# Editing a nanobody against zebrafish Wdr83

The target is WD repeat domain-containing protein 83 (Wdr83) from Danio rerio.

Target sequence: MAFPQPRPQAPQLPQHLWRTVDCQQGAVRAVRFNADGNYLLTCGSDKSLKLWSVSRGTLLKTYSGHGYEVLDADGSYDNSQLCSCSSDKTVILWDVASGQVTRKLRGHAGKVNCVQFNEEATVMLSGSIDGTVRCWDTRSRRMEPIQILDESQDGISSLKVSEHELLTGSVDGRVRRYDLRMGQLQVDYIGSPITCVCFSRDGQCTLSSSLDSTVRLLDKSTGEMLGEYSGHVNKGYKLDCCLTDKDTHVLSCSEDGHVYYWDLVEGSLTLKLPVGKAVVQSLSFHPTEPRLLTSMEGRVQVWGAEPEDAAENES

Starting nanobody, numbered sequentially along the chain: QVQLVETGGGLVQPGGSLRLSCTASGFTFSTYAMNWVRQAPGKGLEWLSGISSGGSYTSYADSVKGRFTISRDNAKNTLYLQMNSLQPDDTAVYFCATESGWGLYYDSHFDYWGQGTQVTVSS

The two are predicted to dock like this:
Amino acid sequence: MAFPQPRPQAPQLPQHLWRTVDCQQGAVRAVRFNADGNYLLTCGSDKSLKLWSVSRGTLLKTYSGHGYEVLDADGSYDNSQLCSCSSDKTVILWDVASGQVTRKLRGHAGKVNCVQFNEEATVMLSGSIDGTVRCWDTRSRRMEPIQILDESQDGISSLKVSEHELLTGSVDGRVRRYDLRMGQLQVDYIGSPITCVCFSRDGQCTLSSSLDSTVRLLDKSTGEMLGEYSGHVNKGYKLDCCLTDKDTHVLSCSEDGHVYYWDLVEGSLTLKLPVGKAVVQSLSFHPTEPRLLTSMEGRVQVWGAEPEDAAENES
Amino acid sequence: QVQLVETGGGLVQPGGSLRLSCTASGFTFSTYAMNWVRQAPGKGLEWLSGISSGGSYTSYADSVKGRFTISRDNAKNTLYLQMNSLQPDDTAVYFCATESGWGLYYDSHFDYWGQGTQVTVSS
């Protein structure tokens, strides 16, 4: 008779509430980890961008300069710069330490829904309801975009940059992947307005969420659908989706006040995390640890894989 | 500065049809999602239909699905609502409104509204 083997430890998922932050920014349209995961950004309907310590849950700085709601933001890899975008049709580049506007970039004809630095923070990319993606040189004093991508037939809802690739999601129901080095474009037709796109951590897949209440995983090179995840509610809101730090699960926000987790490979629902009674608008997953940010109305919550007492109180 | 002007309302018999128009000025029409909303006598506002800024996606309230068709002509800065099979409970003031984000944000807030056009369905 063989001795029983220890059960393998299941992957740990952030399901334990560590912290609630009342941001006092009106509705929080987007919540984002910075590149190293030690700070978080909150994009307020009150026109403010705020930077917070993840571990302490304390406000570090407020960035004021947008004329309307802040819709998205990103931090540079070295924590020296932030970028943000707004319903005021602008993209702002900020100096983190001073809180000063380095540049306020105009040119989009409508609200700017998404913004991100490339990995080296030499370029900012912005996507607008005007259907364009604009590329801005962060180091040049020129206020004009270095490139305008206008392939989309409707608004841009989401974009992500990985190496030399740009992934975009459009209300026209298409996910577009640009090879910015080679000038190539690949188009995947989903058929419903896209609300969020991202790359898998290993760079081999793309993930998209859309207004048919479905998240889809595609093979990047072939366009083949590898997974389809549903059961959540996404009918009218720009909701975020993502993959976990180890590419084991797919997450999506939902209009029913939950964050849904599906096993990436099997497609089965693993966890339905109750966040609250309102639309969960935004989420962000830590770059390297099982830690999640959620926003619902004016509140941001930090979630960990263990109860905070057991996690050595790093937060 | 921003103006939305509805036209095309009037009196129609039950089962009839009307086509409403909303002409926009003072902003870049092609970068705004548009909506139709109505208010029946003594009732609150009822969202009817929305259309994305490029026109590639439309949505409808259950009460009008299959009977009403939203469309837009961005070259003419005009929004349309084709209303078929009208019934007496379709009697209302009909408004067009801009949408701040094509329903992509939780607290739907219409930035600008027209003055409304009256639709009356009676024999």

All structures and effects described here come from computational predictions of the binding interface, not from measurements.

## Mutant 1: Gly103→Trp/Leu104→Glu

What happens when the binder's CDR3 loop takes on a bulky ring and an acid?

Result: The pair is expected to make little difference, so the starting design stays.

Binder Gly103 and Leu104 originally form backbone hydrogen bonds with target Tyr237 and Gly236. In the shifted pose, Trp103 rests against target Leu211 and Glu104 forms a salt bridge with target Lys111. These gains may offset the lost bonds.

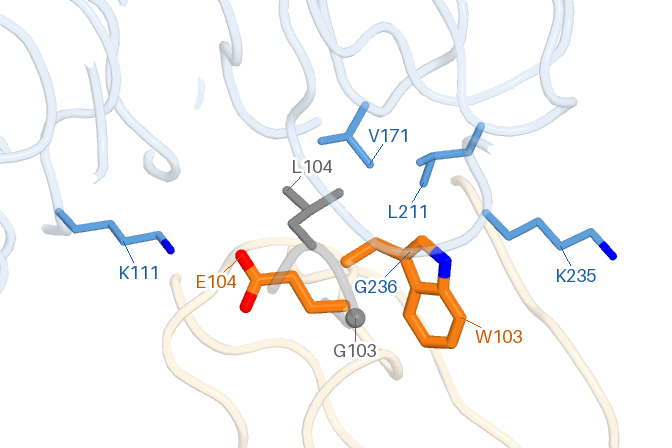
Gly103→Trp/Leu104→Glu near target Lys111 and Leu211, with the old binder overlaid on the new pose, old side chains gray, new ones orange and target residues blue. These views use one predicted model apiece and draw its polar contacts as dashes; the description keeps to bonds found in a majority of the models.

## Mutant 2: Ser52→Arg

How does a long, positive side chain fare at this CDR2 position?

Result: It is expected to hurt greatly and is dropped.

Binder Ser52 hydrogen-bonds to target Asp154. Arginine could in principle pair with that acid, but the mutant cannot be placed reliably on the target. It may be too large for a loop that fits closely around Asp154.

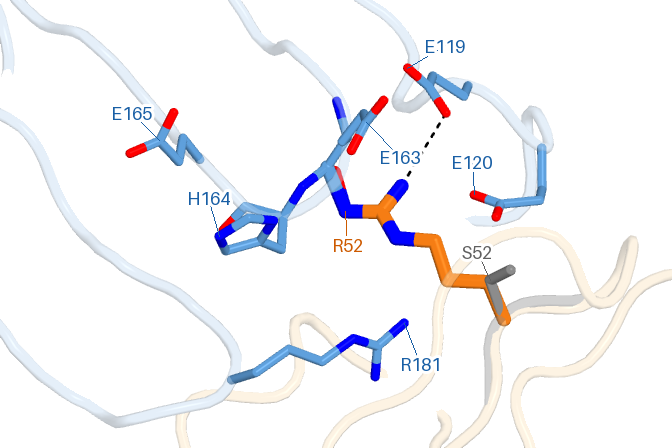
Ser52→Arg with target Glu119, Glu120 and Glu163, the old binder overlaid on the new pose.

## Mutant 3: Ser56→Thr/Thr98→Arg

What do an extra methyl group in CDR2 and an arginine in CDR3 do?

Result: Together they are expected to help, and this becomes the best design so far.

Binder Thr56 keeps serine's hydrogen bonds to target Asp154 and its contact with target Asp172, and also reaches target Gln153. Binder position 98 has no lasting contact before or after. Added packing with the hydroxyl preserved is a plausible reason, but neither edit is tested alone.

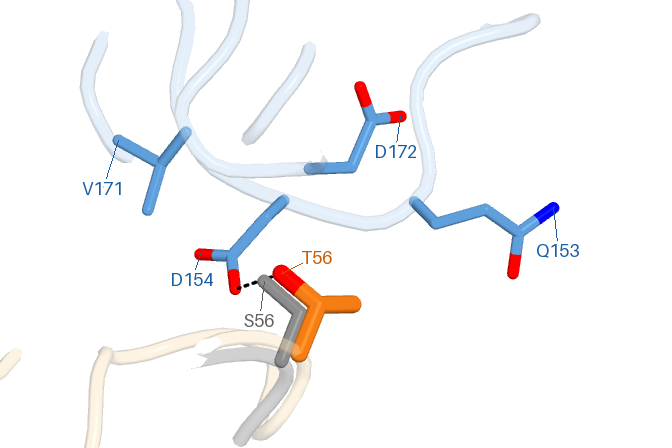
Ser56→Thr beside target Gln153, Asp154 and Asp172.

## Mutant 4: Thr56→Ser/Gly103→Trp/Leu104→Glu

What if serine returns to CDR2 while tryptophan and glutamate enter CDR3?

Result: This combination is expected to hurt badly, and none of it is kept.

Binder Ser56 gives up target Gln153. Where Gly103 and Leu104 only grazed the target, Trp103 lies against its Leu71, Lys111 and Tyr237, among others. Glu104 pairs with target Arg29 but approaches target Glu69, so repulsion may contribute.

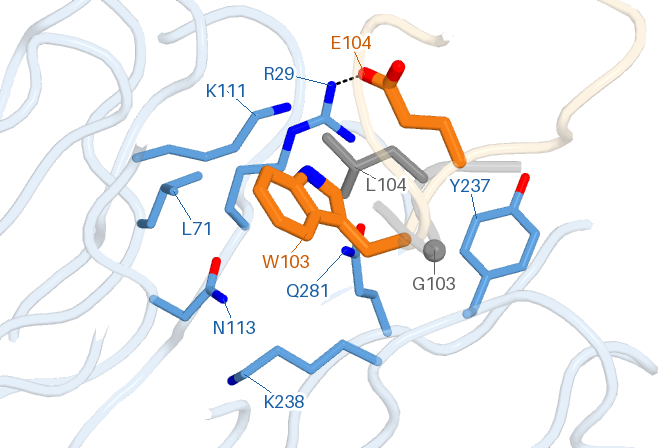
Gly103→Trp/Leu104→Glu among target Arg29, Leu71, Lys111 and Tyr237.

## Mutant 5: Trp102→Glu/Tyr106→Pro

How does CDR3 respond to replacing two aromatic residues?

Result: The edits are expected to hurt, though with some doubt, and are set aside.

Binder Trp102 contacts target Val171, whereas Glu102 meets target Ile129 and brings its negative charge near target Asp154. Pro106 still touches target Tyr237 but loses tyrosine's backbone hydrogen bond to it. Either change could be costly.

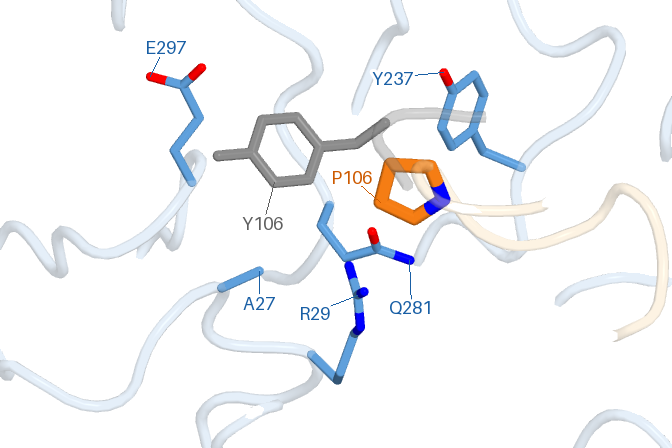
Tyr106→Pro near target Arg29, Tyr237 and Gln281.

## Mutant 6: Gly103→Trp

What does this CDR3 tryptophan do by itself?

Result: Alone, it is expected to hurt, so glycine stays.

Binder Gly103 brushes target residues 236 to 238, while Trp103 packs broadly, reaching target Ser157, Thr195 and Leu211. The added contacts do not explain the outcome. Glycine may allow a backbone shape that suits this version of the binder.

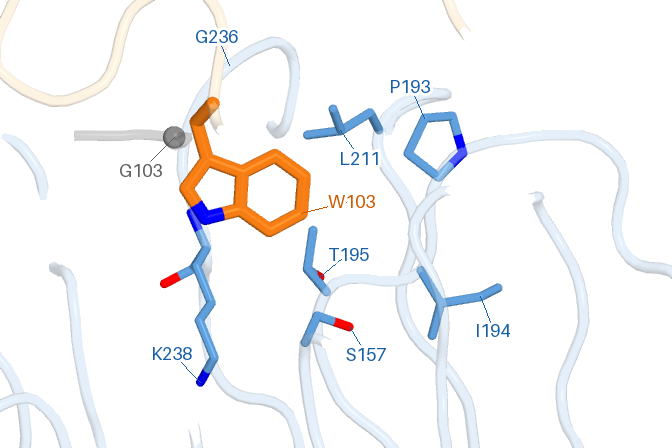
Gly103→Trp among target Ser157, Thr195, Leu211 and Lys238.

## Mutant 7: Ser53→Asn

What follows when an amide replaces a hydroxyl in CDR2?

Result: The swap is expected to hurt and is not carried forward.

Binder Asn53 retains serine's hydrogen bond to target Asp154, and it also touches target Ile129 and bonds to its backbone. These contacts look favorable and leave the loss unexplained.

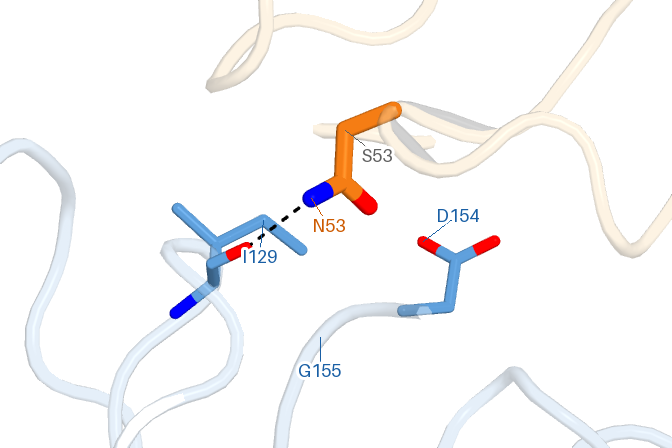
Ser53→Asn beside target Ile129, Asp154 and Gly155.

## Mutant 8: Ser30→Arg

How does a positive charge fare in CDR1?

Result: Arginine is expected to help, and it joins the best design so far.

Binder Ser30 has no stable contact, and Arg30 only skims target Ala109 and Asp130. Attraction to the aspartate could contribute, although no salt bridge appears.

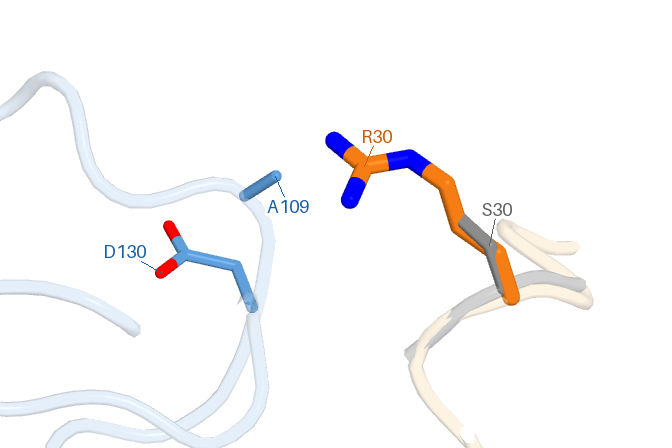
Ser30→Arg near target Ala109 and Asp130.

## Mutant 9: Gly103→Trp/Leu104→Glu/His109→Ser

What if the tryptophan and glutamate come with a serine later in CDR3?

Result: The three edits are expected to hurt and are discarded.

Binder Gly103 now has no steady partner, while Trp103 spreads across target residues including Ile129, Val171 and Tyr237. Glu104 trades leucine's contact with target Val171 for a salt bridge to target Lys111, again near target Glu69. Neither histidine nor serine at binder position 109 engages the target steadily.

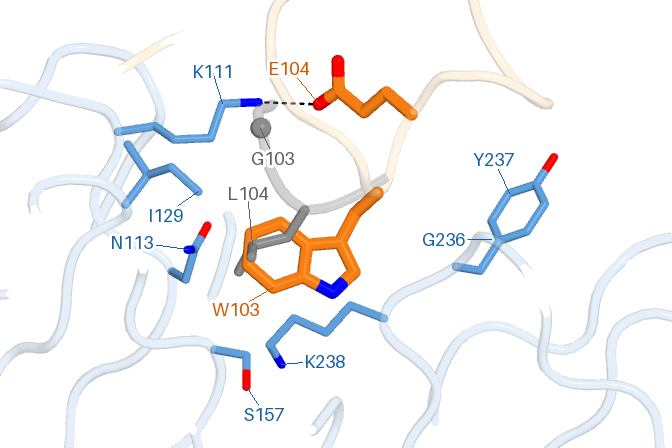
Gly103→Trp/Leu104→Glu near target Lys111, Ile129 and Tyr237, the old binder overlaid on the new pose.

## Mutant 10: Leu104→Glu

What does the CDR3 glutamate do alone?

Result: It is expected to hurt, so leucine remains.

Binder Leu104 sits against target Val171, but Glu104 hardly reaches it, and the pose shifts. A charged group is probably a poor substitute for leucine beside this nonpolar side chain.

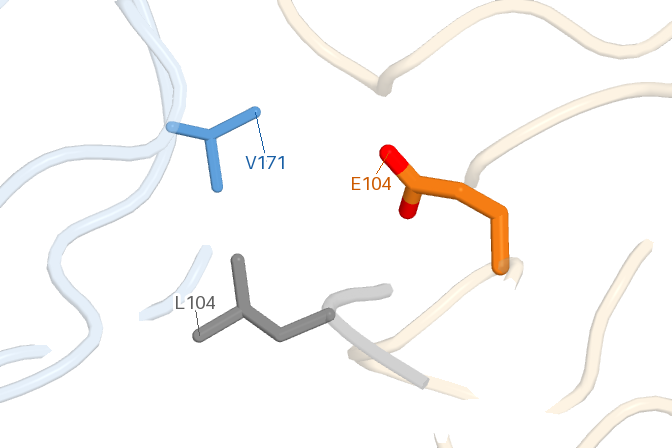
Leu104→Glu near target Val171, the old binder overlaid on the new pose.

## Mutant 11: Gly103→Trp/Leu104→Glu

How does this pair behave now that the binder carries Arg30, Thr56 and Arg98?

Result: Here it is expected to hurt severely, and the best design so far is unchanged.

The pose moves, and Trp103 gains contacts that glycine lacks, including target Val171 and Thr195. Binder residue 104 leaves Val171 and pairs with target Lys111, close to target Glu69. The same edits are neutral in mutant 1, so their effect appears to depend on the rest of the binder.

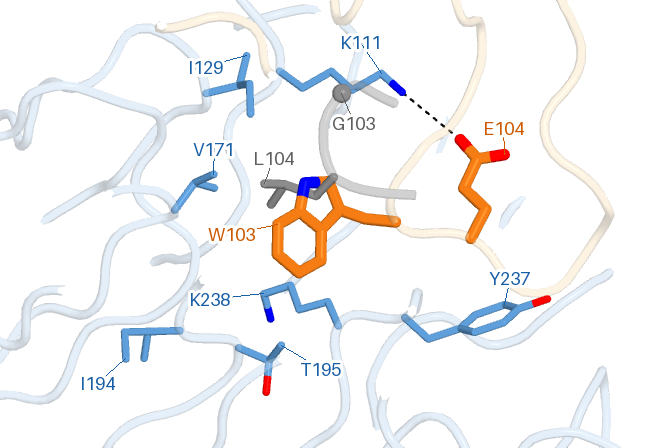
Gly103→Trp/Leu104→Glu near target Lys111, Val171 and Thr195, the old binder overlaid on the new pose.

## Mutant 12: Gly103→Thr/Leu104→Tyr

What about uncharged replacements at the same positions?

Result: These are expected to hurt and are left behind.

Binder Thr103 gains contact with target Gly236 and Tyr237. Tyr104 keeps leucine's partner, target Val171, and adds target Ile129 and Leu211. The contacts show no clear defect, though losing glycine's flexibility may matter.

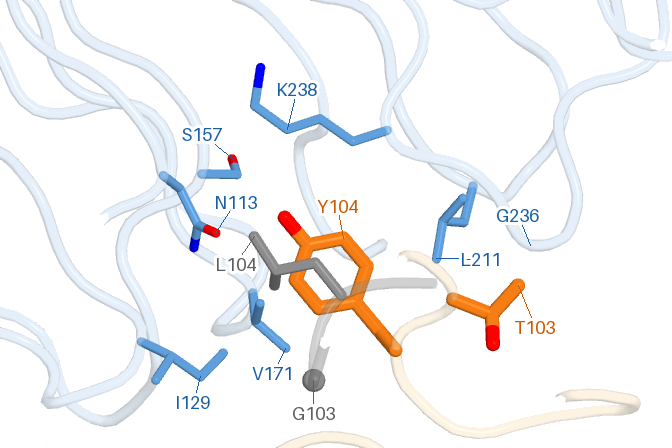
Gly103→Thr/Leu104→Tyr among target Ile129, Val171, Leu211 and Gly236.

## Mutant 13: Thr28→Ile/Ala33→Trp

What do larger hydrophobic side chains do in CDR1?

Result: They are expected to help, and both enter the best design so far.

Binder Thr28 only grazes target Lys89 and Ala109, whereas Ile28 settles against Ala109. Trp33 reaches target Val171, where alanine has no steady contact. Burying more nonpolar surface may explain the gain, but the credit cannot be divided between the edits.

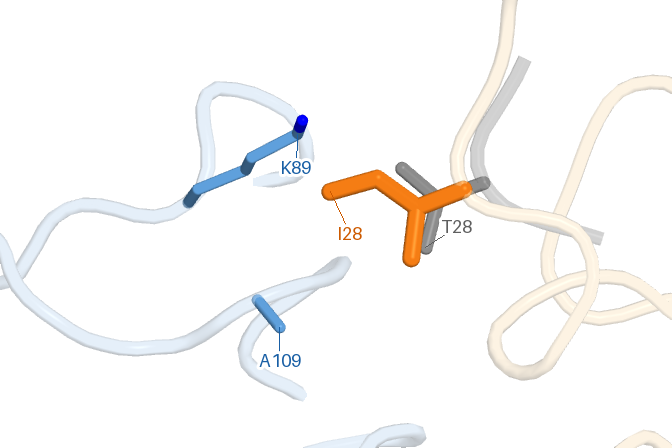
Thr28→Ile beside target Lys89 and Ala109.

## Mutant 14: Gly103→Trp/Leu104→Glu/Ser108→Gly

What if a new CDR3 glycine accompanies the tryptophan and glutamate?

Result: The set is expected to hurt and is not adopted.

The pose shifts, and Trp103 exchanges glycine's faint contact with target Gly236 for target Lys111, Ser157 and Lys238. Binder Leu104 had lain along target residues 236 to 238, with a backbone hydrogen bond to Lys238. Glu104 instead pairs with target Arg29 near target Glu69, possibly a poor trade. Binder position 108 has no stable contact either way.

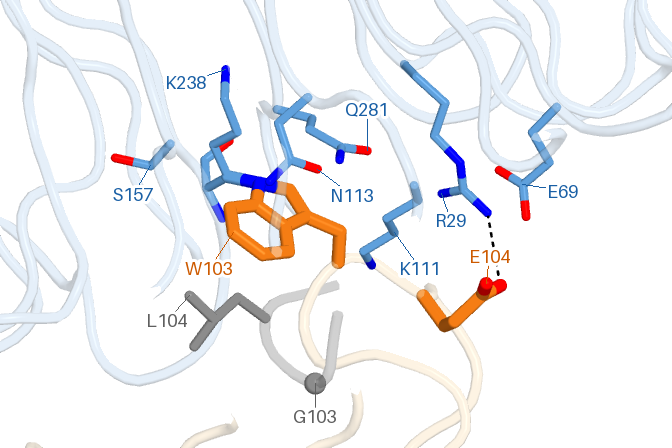
Gly103→Trp/Leu104→Glu near target Arg29, Glu69 and Lys111, the old binder overlaid on the new pose.

## The final design: Thr28→Ile/Ser30→Arg/Ala33→Trp/Ser56→Thr/Thr98→Arg

Mutant 13 is the best overall. Relative to the start, its accumulated edits are expected to help greatly, and its interface is predicted with confidence.

Final sequence: QVQLVETGGGLVQPGGSLRLSCTASGFIFRTYWMNWVRQAPGKGLEWLSGISSGGTYTSYADSVKGRFTISRDNAKNTLYLQMNSLQPDDTAVYFCARESGWGLYYDSHFDYWGQGTQVTVSS

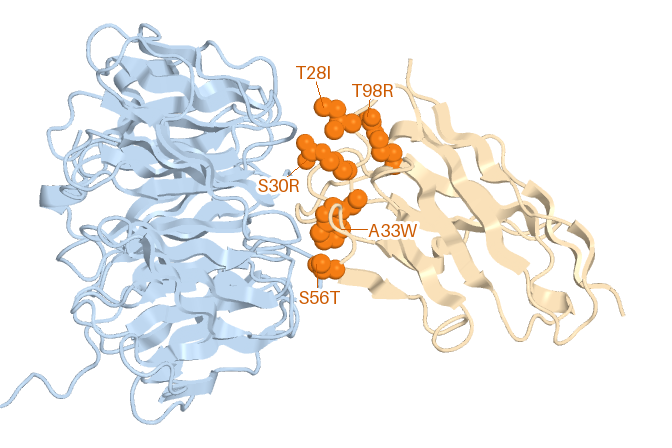
The whole final complex, with the target pale blue, the binder pale orange and side chains that differ from the start as orange spheres.

## What this target wants from a binder

The predictions favor a compact CDR2 whose residues 52 to 56 hydrogen-bond to target Asp154. Small serines suit binder positions 52 and 53, threonine fits at 56, and Tyr57 covers target Pro193 and Leu211.

In CDR1, they favor hydrophobic Ile28 and Trp33 together, against target Ala109 and Val171, with Arg30 and Thr31 near target Asp130.

In CDR3, they favor flexible Gly103, nonpolar Leu104 and, less certainly, aromatic Trp102 and Tyr106, which lie against target Val171 and Tyr237 respectively. Binder Tyr105 and Asp107, neither edited, meet target Arg29 through packing and a salt bridge.

The predictions argue against enlarging binder positions 52, 53 or 103, and against an acid at 104 or possibly 102. Extra contacts alone are a poor guide, since several mutants gain them and are still expected to hurt.